The binder covered a largely helical surface on the carrier domain-containing protein from Legionellales, a hydrophobic patch bordered by acidic side chains and an adjoining loop. It was an antibody Fv, numbered here sequentially along each chain. All structures and binding changes were computed from modelled interfaces, and none was measured.

Target sequence: MKHNLTEKIKNALIKVLNLDSNKNIISTTRLKEDLGLDSMSSLTFLMALEESIIGFIVDPETLESNHLETLDTITEYVLLQLKEAKDVYY

Starting design: VH: QVQLQQSGAELVRPGTSVKVSCKASGYTFTNYDMQWIKQRPGQGLEWIGVIILAKDYTDYNANFKGKATLTADKSSSIVYMQLSSLTSDDSAVYFCARDLDPRLAIIAYWGQGTTLTVSS VL: DVVMTQTPLSLPVSLGDQASISCSSSQSGSPVKPFLQFHWYLQKPGQSPKLLIYKVIKRFSGVPDRFSGSGSGTYFTLKISRVEAEDLGVYFCSQKKGYLTTFGGGTKLEIK

Folding the sequences together gives this model.
Amino acid sequence: MKHNLTEKIKNALIKVLNLDSNKNIISTTRLKEDLGLDSMSSLTFLMALEESIIGFIVDPETLESNHLETLDTITEYVLLQLKEAKDVYY
Amino acid sequence: QVQLQQSGAELVRPGTSVKVSCKASGYTFTNYDMQWIKQRPGQGLEWIGVIILAKDYTDYNANFKGKATLTADKSSSIVYMQLSSLTSDDSAVYFCARDLDPRLAIIAYWGQGTTLTVSS
Amino acid sequence: DVVMTQTPLSLPVSLGDQASISCSSSQSGSPVKPFLQFHWYLQKPGQSPKLLIYKVIKRFSGVPDRFSGSGSGTYFTLKISRVEAEDLGVYFCSQKKGYLTTFGGGTKLEIK
Repeated sequence: MKHNLTEKIKNALIKVLNLDSNKNIISTTRLKEDLGLDSMSSLTFLMALEESIIGFIVDPETLESNHLETLDTITEYVLLQLKEAKDVYY
Repeated sequence: QVQLQQSGAELVRPGTSVKVSCKASGYTFTNYDMQWIKQRPGQGLEWIGVIILAKDYTDYNANFKGKATLTADKSSSIVYMQLSSLTSDDSAVYFCARDLDPRLAIIAYWGQGTTLTVSS
Repeated sequence: DVVMTQTPLSLPVSLGDQASISCSSSQSGSPVKPFLQFHWYLQKPGQSPKLLIYKVIKRFSGVPDRFSGSGSGTYFTLKISRVEAEDLGVYFCSQKKGYLTTFGGGTKLEIK
């Protein structure tokens, strides 16, 4: 479900960035500018998503900087990768 | 258990060709790419190219275009690398290697290597 | 093309020491993409190389937790908290751009 997925992504951001559990993270929240995501925390965040989201693997060839811009853009990237995994393995 | 068994050492003359084999076992052969790496004595590692078995597609390091040709026999689970117009610079150990994951080209499992000596 | 520069070329140690091996990459780009394509290998004497750490920080299956990786910008570090005899050999970094994999020149970890 997209709602469950979005909550997993928010929880990973909170954990990786040591954010207050009450932090308001909405679809337009900017990951770098609003939450402080940098290069290494981006890697840690993406690896945390791979661990928590069954079937999700980051493809370096498809990942672009704009995918890590907002909560919405990273959520859409994860959905696209999950769809491609189904097309390859099913 | 993933295993990559390469053919034995080769001693060949300059100007000839050689074909090295890499037999895969312990996994579904066509689900993973196979890469080849060269290591000259006392030197580092040089990537030769990849065969993408799911797509029958190959790609090569520019330094090996025209030198190396990758092919496969899917029924026997064997990848071949042919090296042409051999010179002493081709004397090296050659490794086949399988990717970690079908979606990622991260070299993870290596064959034992095949030593090629071009006579001088 | 990517140029990988490893330092040091030789790293003599006593067993039980900490060790640190560095690799710099000429590749620049988005903050995370070069990290996803950066890996470490160990070649023990007389053996094939083996995957050690991938995507900068992830240990391959069977790799002990005394091995750790980190990165900043184009600079990457492999650390060994307590060197054991089985850790001796040549360490290679690698980075992929497109299909092409480029390896560093290697760092030989050896006994003083």

At the start, light CDR1 and CDR2 lay over the target's Leu43, Met47 and Pro60, while heavy CDR3 reached the target's Ile57 and Tyr89. Below, binder residues are marked heavy or light, and unmarked residues belong to the target.

## Trial 1: light 36

Light Leu36Tyr ranked far lower than the starting design, the first incumbent. The leucine had nestled among the target's Leu43, Val58 and Pro60, and the variant could not be placed reliably. A larger ring with a polar tip probably fitted this hydrophobic site badly.

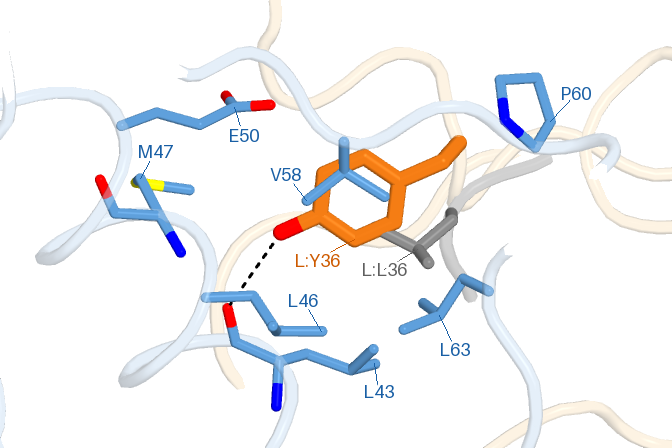
Light Leu36Tyr near the target's Leu43, Val58 and Pro60, with the old side chain gray, the new one orange and target residues blue. Each close-up shows one of several predicted models, with close polar atoms joined by dashes; some don't hold up in repeat predictions, and the text doesn't count them.

## Trial 2: light 30 and 37

With light Ser30Asn/Gln37Asn, the modelled interface improved, and the pair was kept. Light Asn30 only brushed Glu64 and Ser65, much as the serine had brushed Ser65. The shorter light Asn37 stayed against Pro60 but gave up a hydrogen bond to Glu61, which now formed a salt bridge with light Lys96. That exchange may have helped, but neither change was tested alone.

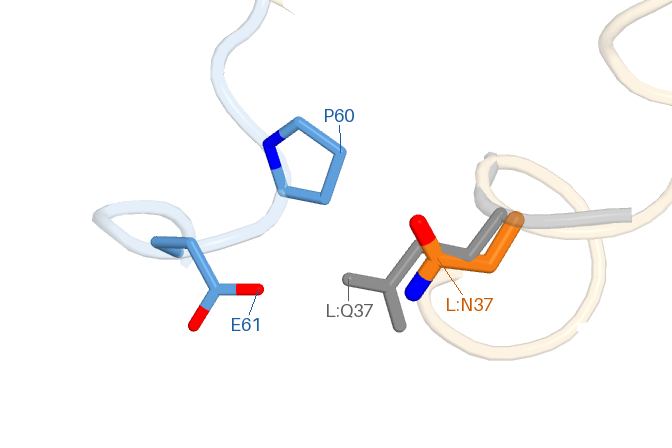
Light Gln37Asn beside the target's Pro60 and Glu61.

## Trial 3: light 33 and 36

Light Lys33His/Leu36Val was a much poorer predicted binder than the incumbent. Light Lys33 had hydrogen-bonded to the backbone of Pro60 and Leu63, and light Leu36 had sat among Leu43, Val58 and Pro60. Both replacements had less reach, but without a dependable pose, the loss could not be traced to either.

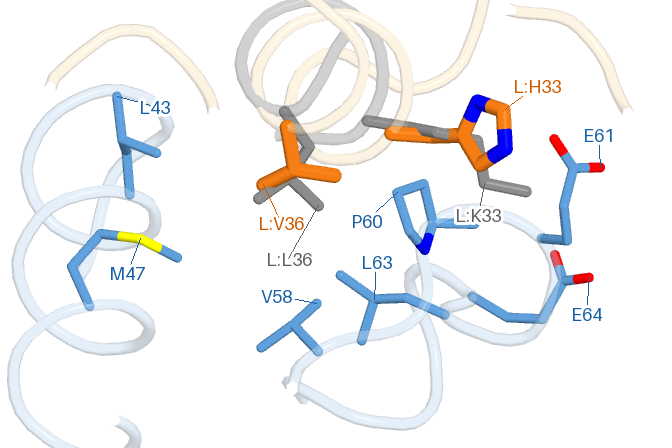
Light Lys33His/Leu36Val near the target's Leu43, Val58, Pro60 and Leu63.

## Trial 4: light 35 and 56

Predicted affinity was higher with light Phe35Leu/Val56Leu, which became the incumbent. Light Leu35 kept Ser39 and Leu43 but lost Met40, while light Leu56 met Leu43 as the valine had. Elsewhere, heavy Pro102 reached Val88, and light Lys55 gained a hydrogen bond to the Val58 backbone. Together, the changes may have reseated the binder slightly.

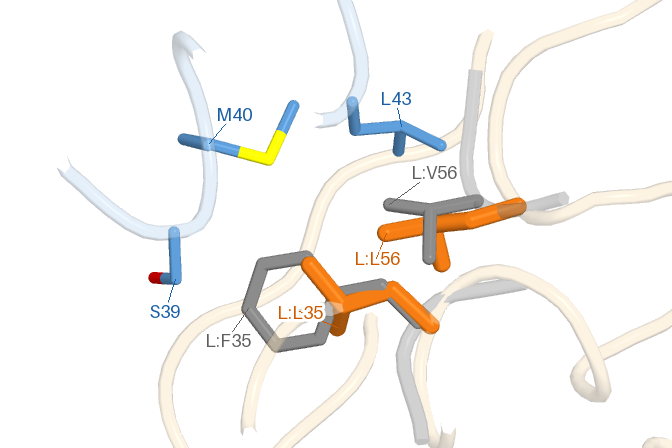
Light Phe35Leu/Val56Leu with the target's Ser39, Met40 and Leu43.

## Trial 5: light 57

Light Ile57Phe was predicted to impair binding and was dropped. The ring added Met40 to existing contacts with Leu43 and Met47, but heavy Asp101 lost its hydrogen bond to Tyr89 and heavy Pro102 left Val88. Extra bulk here perhaps tilted the heavy chain away.

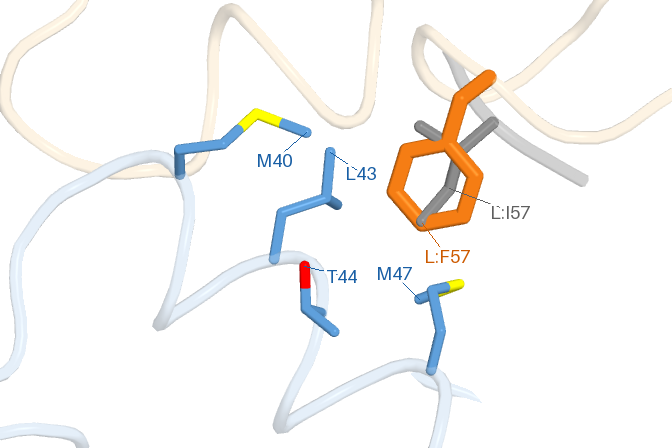
Light Ile57Phe with the target's Met40, Leu43 and Met47.

## Trial 6: light 55 and 96

The modelled interface deteriorated sharply with light Lys55Trp/Lys96Gln. Light Lys55 had lain along Met47, paired with Glu50 and bonded to the Val58 backbone, while light Lys96 had paired with Glu61. No trustworthy pose emerged. Removing two positive charges facing an acidic surface was a plausible cause, as was the bulk of tryptophan.

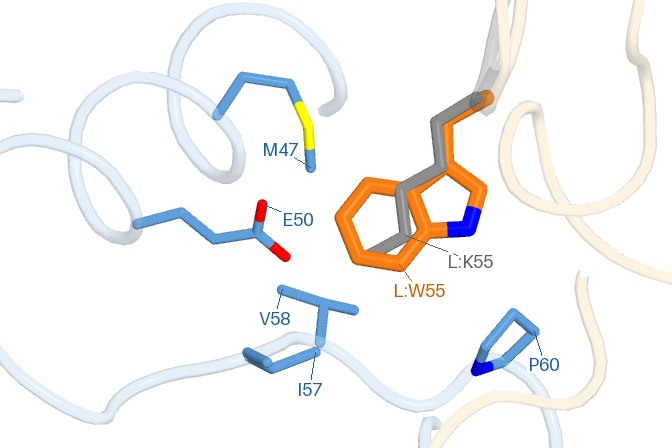
Light Lys55Trp near the target's Met47, Glu50 and Val58, with the variant laid onto the earlier design's pose.

## Trial 7: heavy 104 and light 33

Heavy Leu104Gly with light Lys33Trp ranked far below the incumbent. The glycine kept no steady hold where leucine had touched the target's Ile57 and Asp59. The tryptophan merely grazed Pro60 and Glu61, without the lysine's bond to the Leu63 backbone. Heavy CDR3 also lost contacts with Gly55, Val88 and Tyr89, gaining a hydrogen bond to Gln81. Either change could have been responsible.

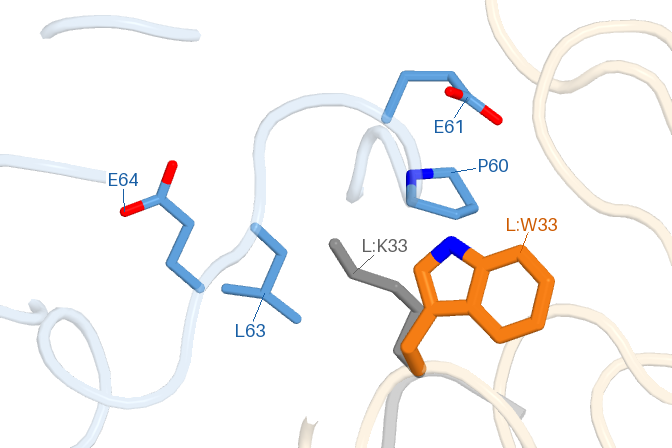
Light Lys33Trp near the target's Pro60, Glu61, Leu63 and Glu64.

## Trial 8: light 32

Light Val32Asn made predicted affinity much lower. The valine had rested against Ser39 and Ser42, whereas the asparagine only skimmed Ser65, and contacts with Pro60, Val88 and Tyr89 were lost elsewhere. A polar amide apparently could not replace the nonpolar side chain.

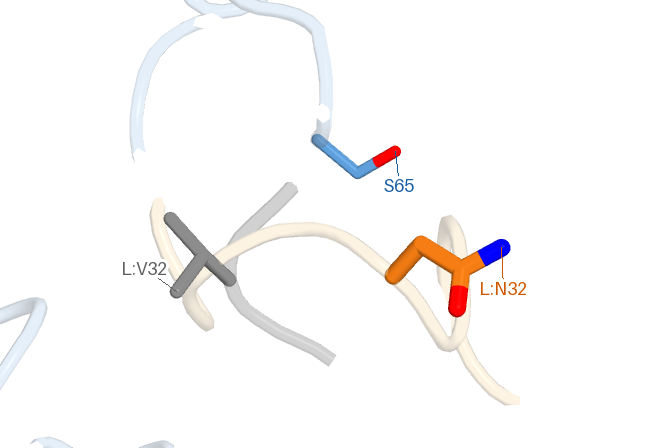
Light Val32Asn near the target's Ser65, with the old binder laid onto the new pose.

## Trial 9: light 32

Light Val32Ile gave a better predicted binder and was carried forward. Longer by one carbon, the isoleucine left Ser39, kept Ser42 and reached Leu43, Leu63 and Leu68. Burial among these leucines likely outweighed the loss of light Lys33's bond to the Leu63 backbone.

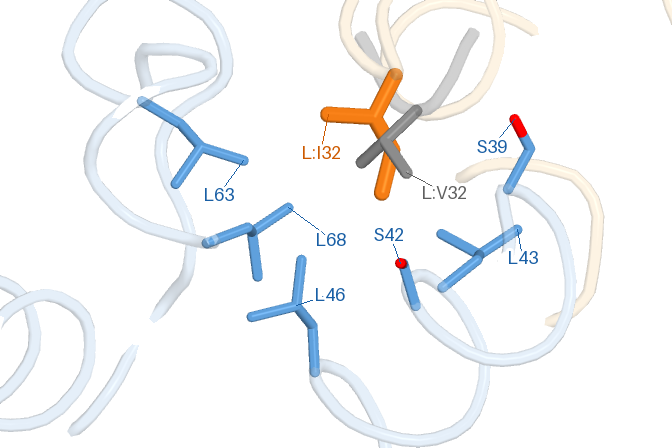
Light Val32Ile with the target's Ser42, Leu43, Leu63 and Leu68.

## Trial 10: light 35

Light Leu35Phe left predicted affinity essentially unchanged, so the leucine stayed. The restored ring added Met40 and Leu43 to the contact with Ser39, without evident benefit. This suggested that light Val56Leu had mattered more in trial 4, although the background had since changed.

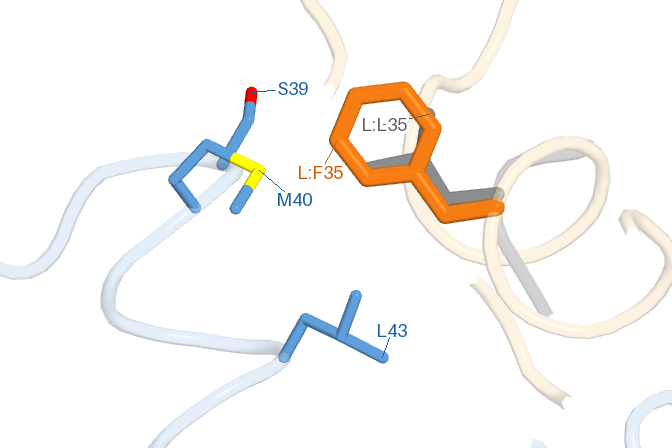
Light Leu35Phe with the target's Ser39, Met40 and Leu43.

## Trial 11: light 34

Light Pro34Leu was predicted to improve binding and joined the incumbent. Neither residue made lasting contact with the target, so replacing the rigid proline presumably let the loop settle differently. Light Asn30 gained a hydrogen bond to Ser65, light Ile32 reached Leu46, and light Lys33 regained the Leu63 backbone. In exchange, light Lys58 left Met47 and light Lys96 lost Glu61.

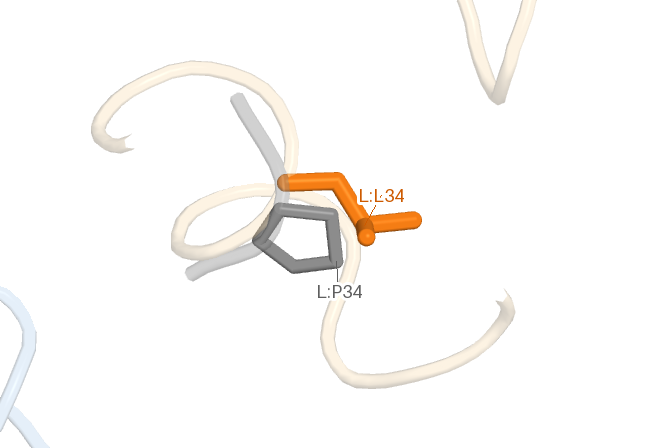
Light Pro34Leu, with no target residue close enough to be drawn.

## Trial 12: light 32

With light Ile32Ser, the design ranked far lower. The isoleucine had filled the space among Ser42, Leu43, Leu46, Leu63 and Leu68, but the serine scarcely reached the last two. As with asparagine, a polar side chain seemed unable to occupy this hydrophobic pocket.

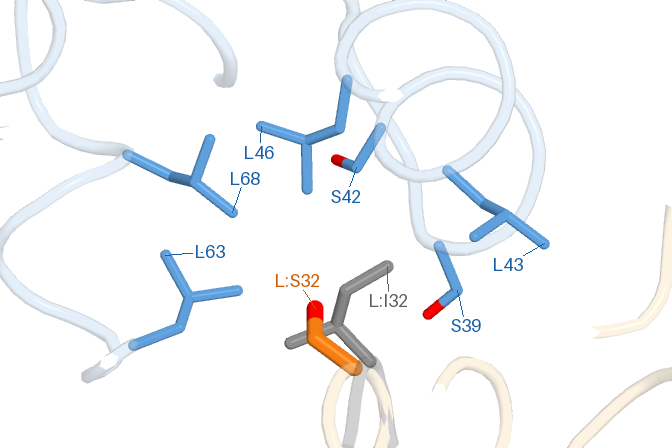
Light Ile32Ser with the target's Leu43, Leu46, Leu63 and Leu68.

## Trial 13: heavy 101 and light 36

Heavy Asp101Glu with light Leu36Tyr was predicted to impair binding severely. The glutamate loosened the aspartate's contact with the target's Ile57. The tyrosine kept the leucine's partners and added Leu46, yet heavy Arg103 lost the target's Gly55 and Ile57, and light Asn30 lost Ser65. Given trial 1, the tyrosine was the likelier cause, though the glutamate may have contributed.

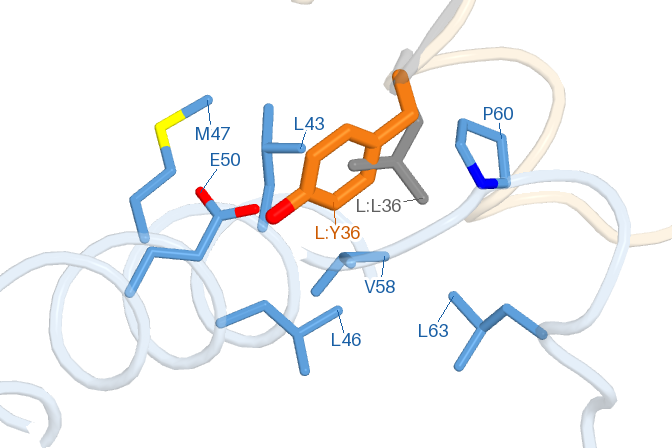
Light Leu36Tyr with the target's Leu43, Leu46, Val58 and Pro60.

## Trial 14: light 33

Light Lys33Leu ranked about level with the incumbent and was not adopted. The bond to the Leu63 backbone and the salt bridge with Glu64 gave way to nonpolar contacts with Pro60 and Leu63, while light Leu35 picked up Met40. The trade appeared even, so the charge here seemed dispensable.

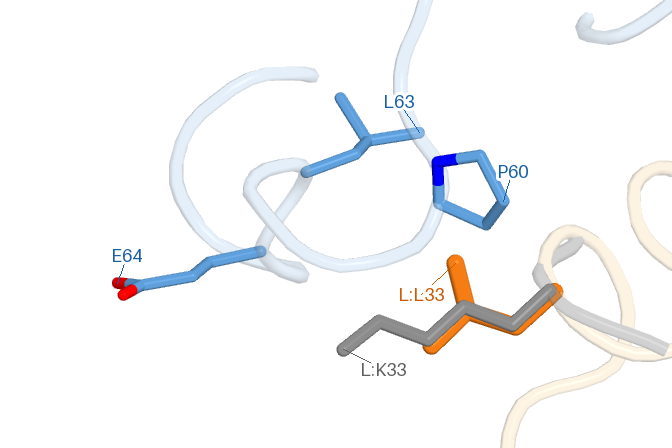
Light Lys33Leu with the target's Pro60, Leu63 and Glu64.

## Trial 15: light 35 and 57

The modelled interface held roughly steady with light Leu35Tyr/Ile57Leu, and the incumbent stood. Light Tyr35 added Met40, while light Leu57 kept Leu43 but lost Met47. Heavy Asp101 bonded to Tyr89, but light Ile32 shifted toward Ser39 and away from Leu43, Leu46 and Leu63. Gains and losses may have cancelled.

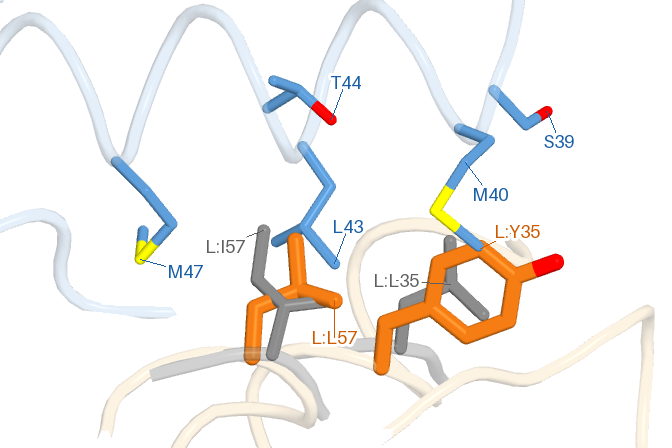
Light Leu35Tyr/Ile57Leu with the target's Ser39, Met40, Leu43 and Met47.

## Trial 16: light 37

Light Asn37Phe produced a far poorer predicted binder. Both side chains touched Pro60, so the local contact did not explain the drop. Heavy Arg103 and Leu104 moved off the target's Ile57, toward Asp59 and Pro60 respectively, and heavy Arg103 lost its bond to the Gly55 backbone. The ring may have displaced heavy CDR3.

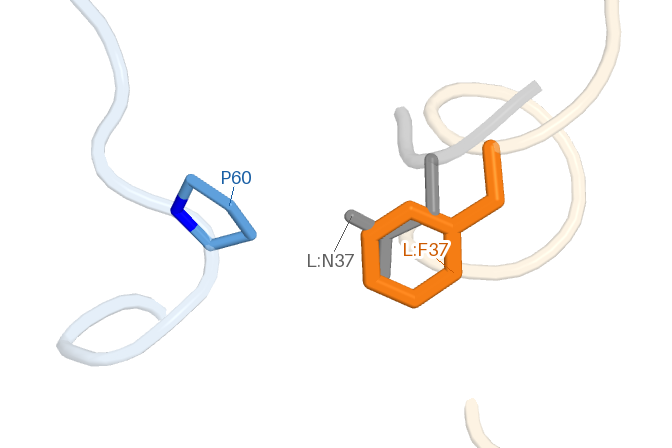
Light Asn37Phe beside the target's Pro60.

## The final design and what the target favors

The best design was the incumbent from trial 11, carrying light Ser30Asn/Val32Ile/Pro34Leu/Phe35Leu/Gln37Asn/Val56Leu. It ranked far higher than the start, with a confidently modelled interface.

Final design: VH: QVQLQQSGAELVRPGTSVKVSCKASGYTFTNYDMQWIKQRPGQGLEWIGVIILAKDYTDYNANFKGKATLTADKSSSIVYMQLSSLTSDDSAVYFCARDLDPRLAIIAYWGQGTTLTVSS VL: DVVMTQTPLSLPVSLGDQASISCSSSQSGNPIKLLLNFHWYLQKPGQSPKLLIYKLIKRFSGVPDRFSGSGSGTYFTLKISRVEAEDLGVYFCSQKKGYLTTFGGGTKLEIK

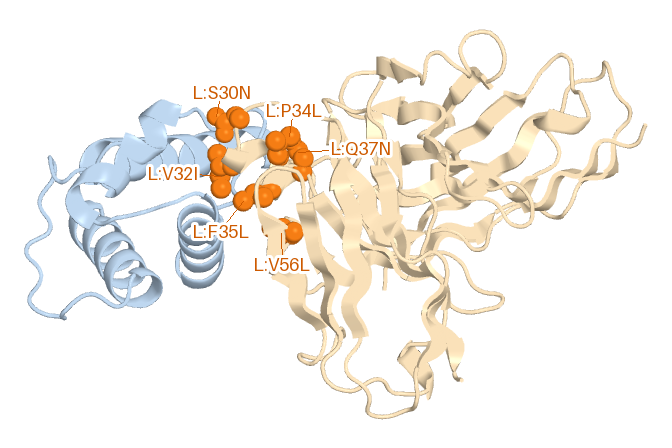
The whole final complex, with the target pale blue, the binder pale orange and side chains that differ from the start as orange spheres.

The predictions favored aliphatic side chains around the target's Leu43: isoleucine at light 32, reaching into the leucine pocket, leucine at light 36 and 56, and isoleucine over phenylalanine at light 57. Leucine was preferred to proline at light 34, probably for loop shape. Light 35 accepted leucine or an aromatic ring, and light 33 accepted lysine or leucine.

Around that core, the favored design kept light Lys55 and Lys58 paired with Glu50, light Asn30 bonded to Ser65, and light Asn37 against Pro60. Heavy Asp101, Arg103 and Leu104 held the target's Ile57, with heavy Arg103 also bonded to the Gly55 backbone. None of these lysines or heavy-chain residues was changed alone, so their individual worth remained uncertain.

The predictions argued against polar residues at light 32 and aromatic rings at light 36, 37 and 57, where added bulk tended to coincide with lost heavy CDR3 contacts.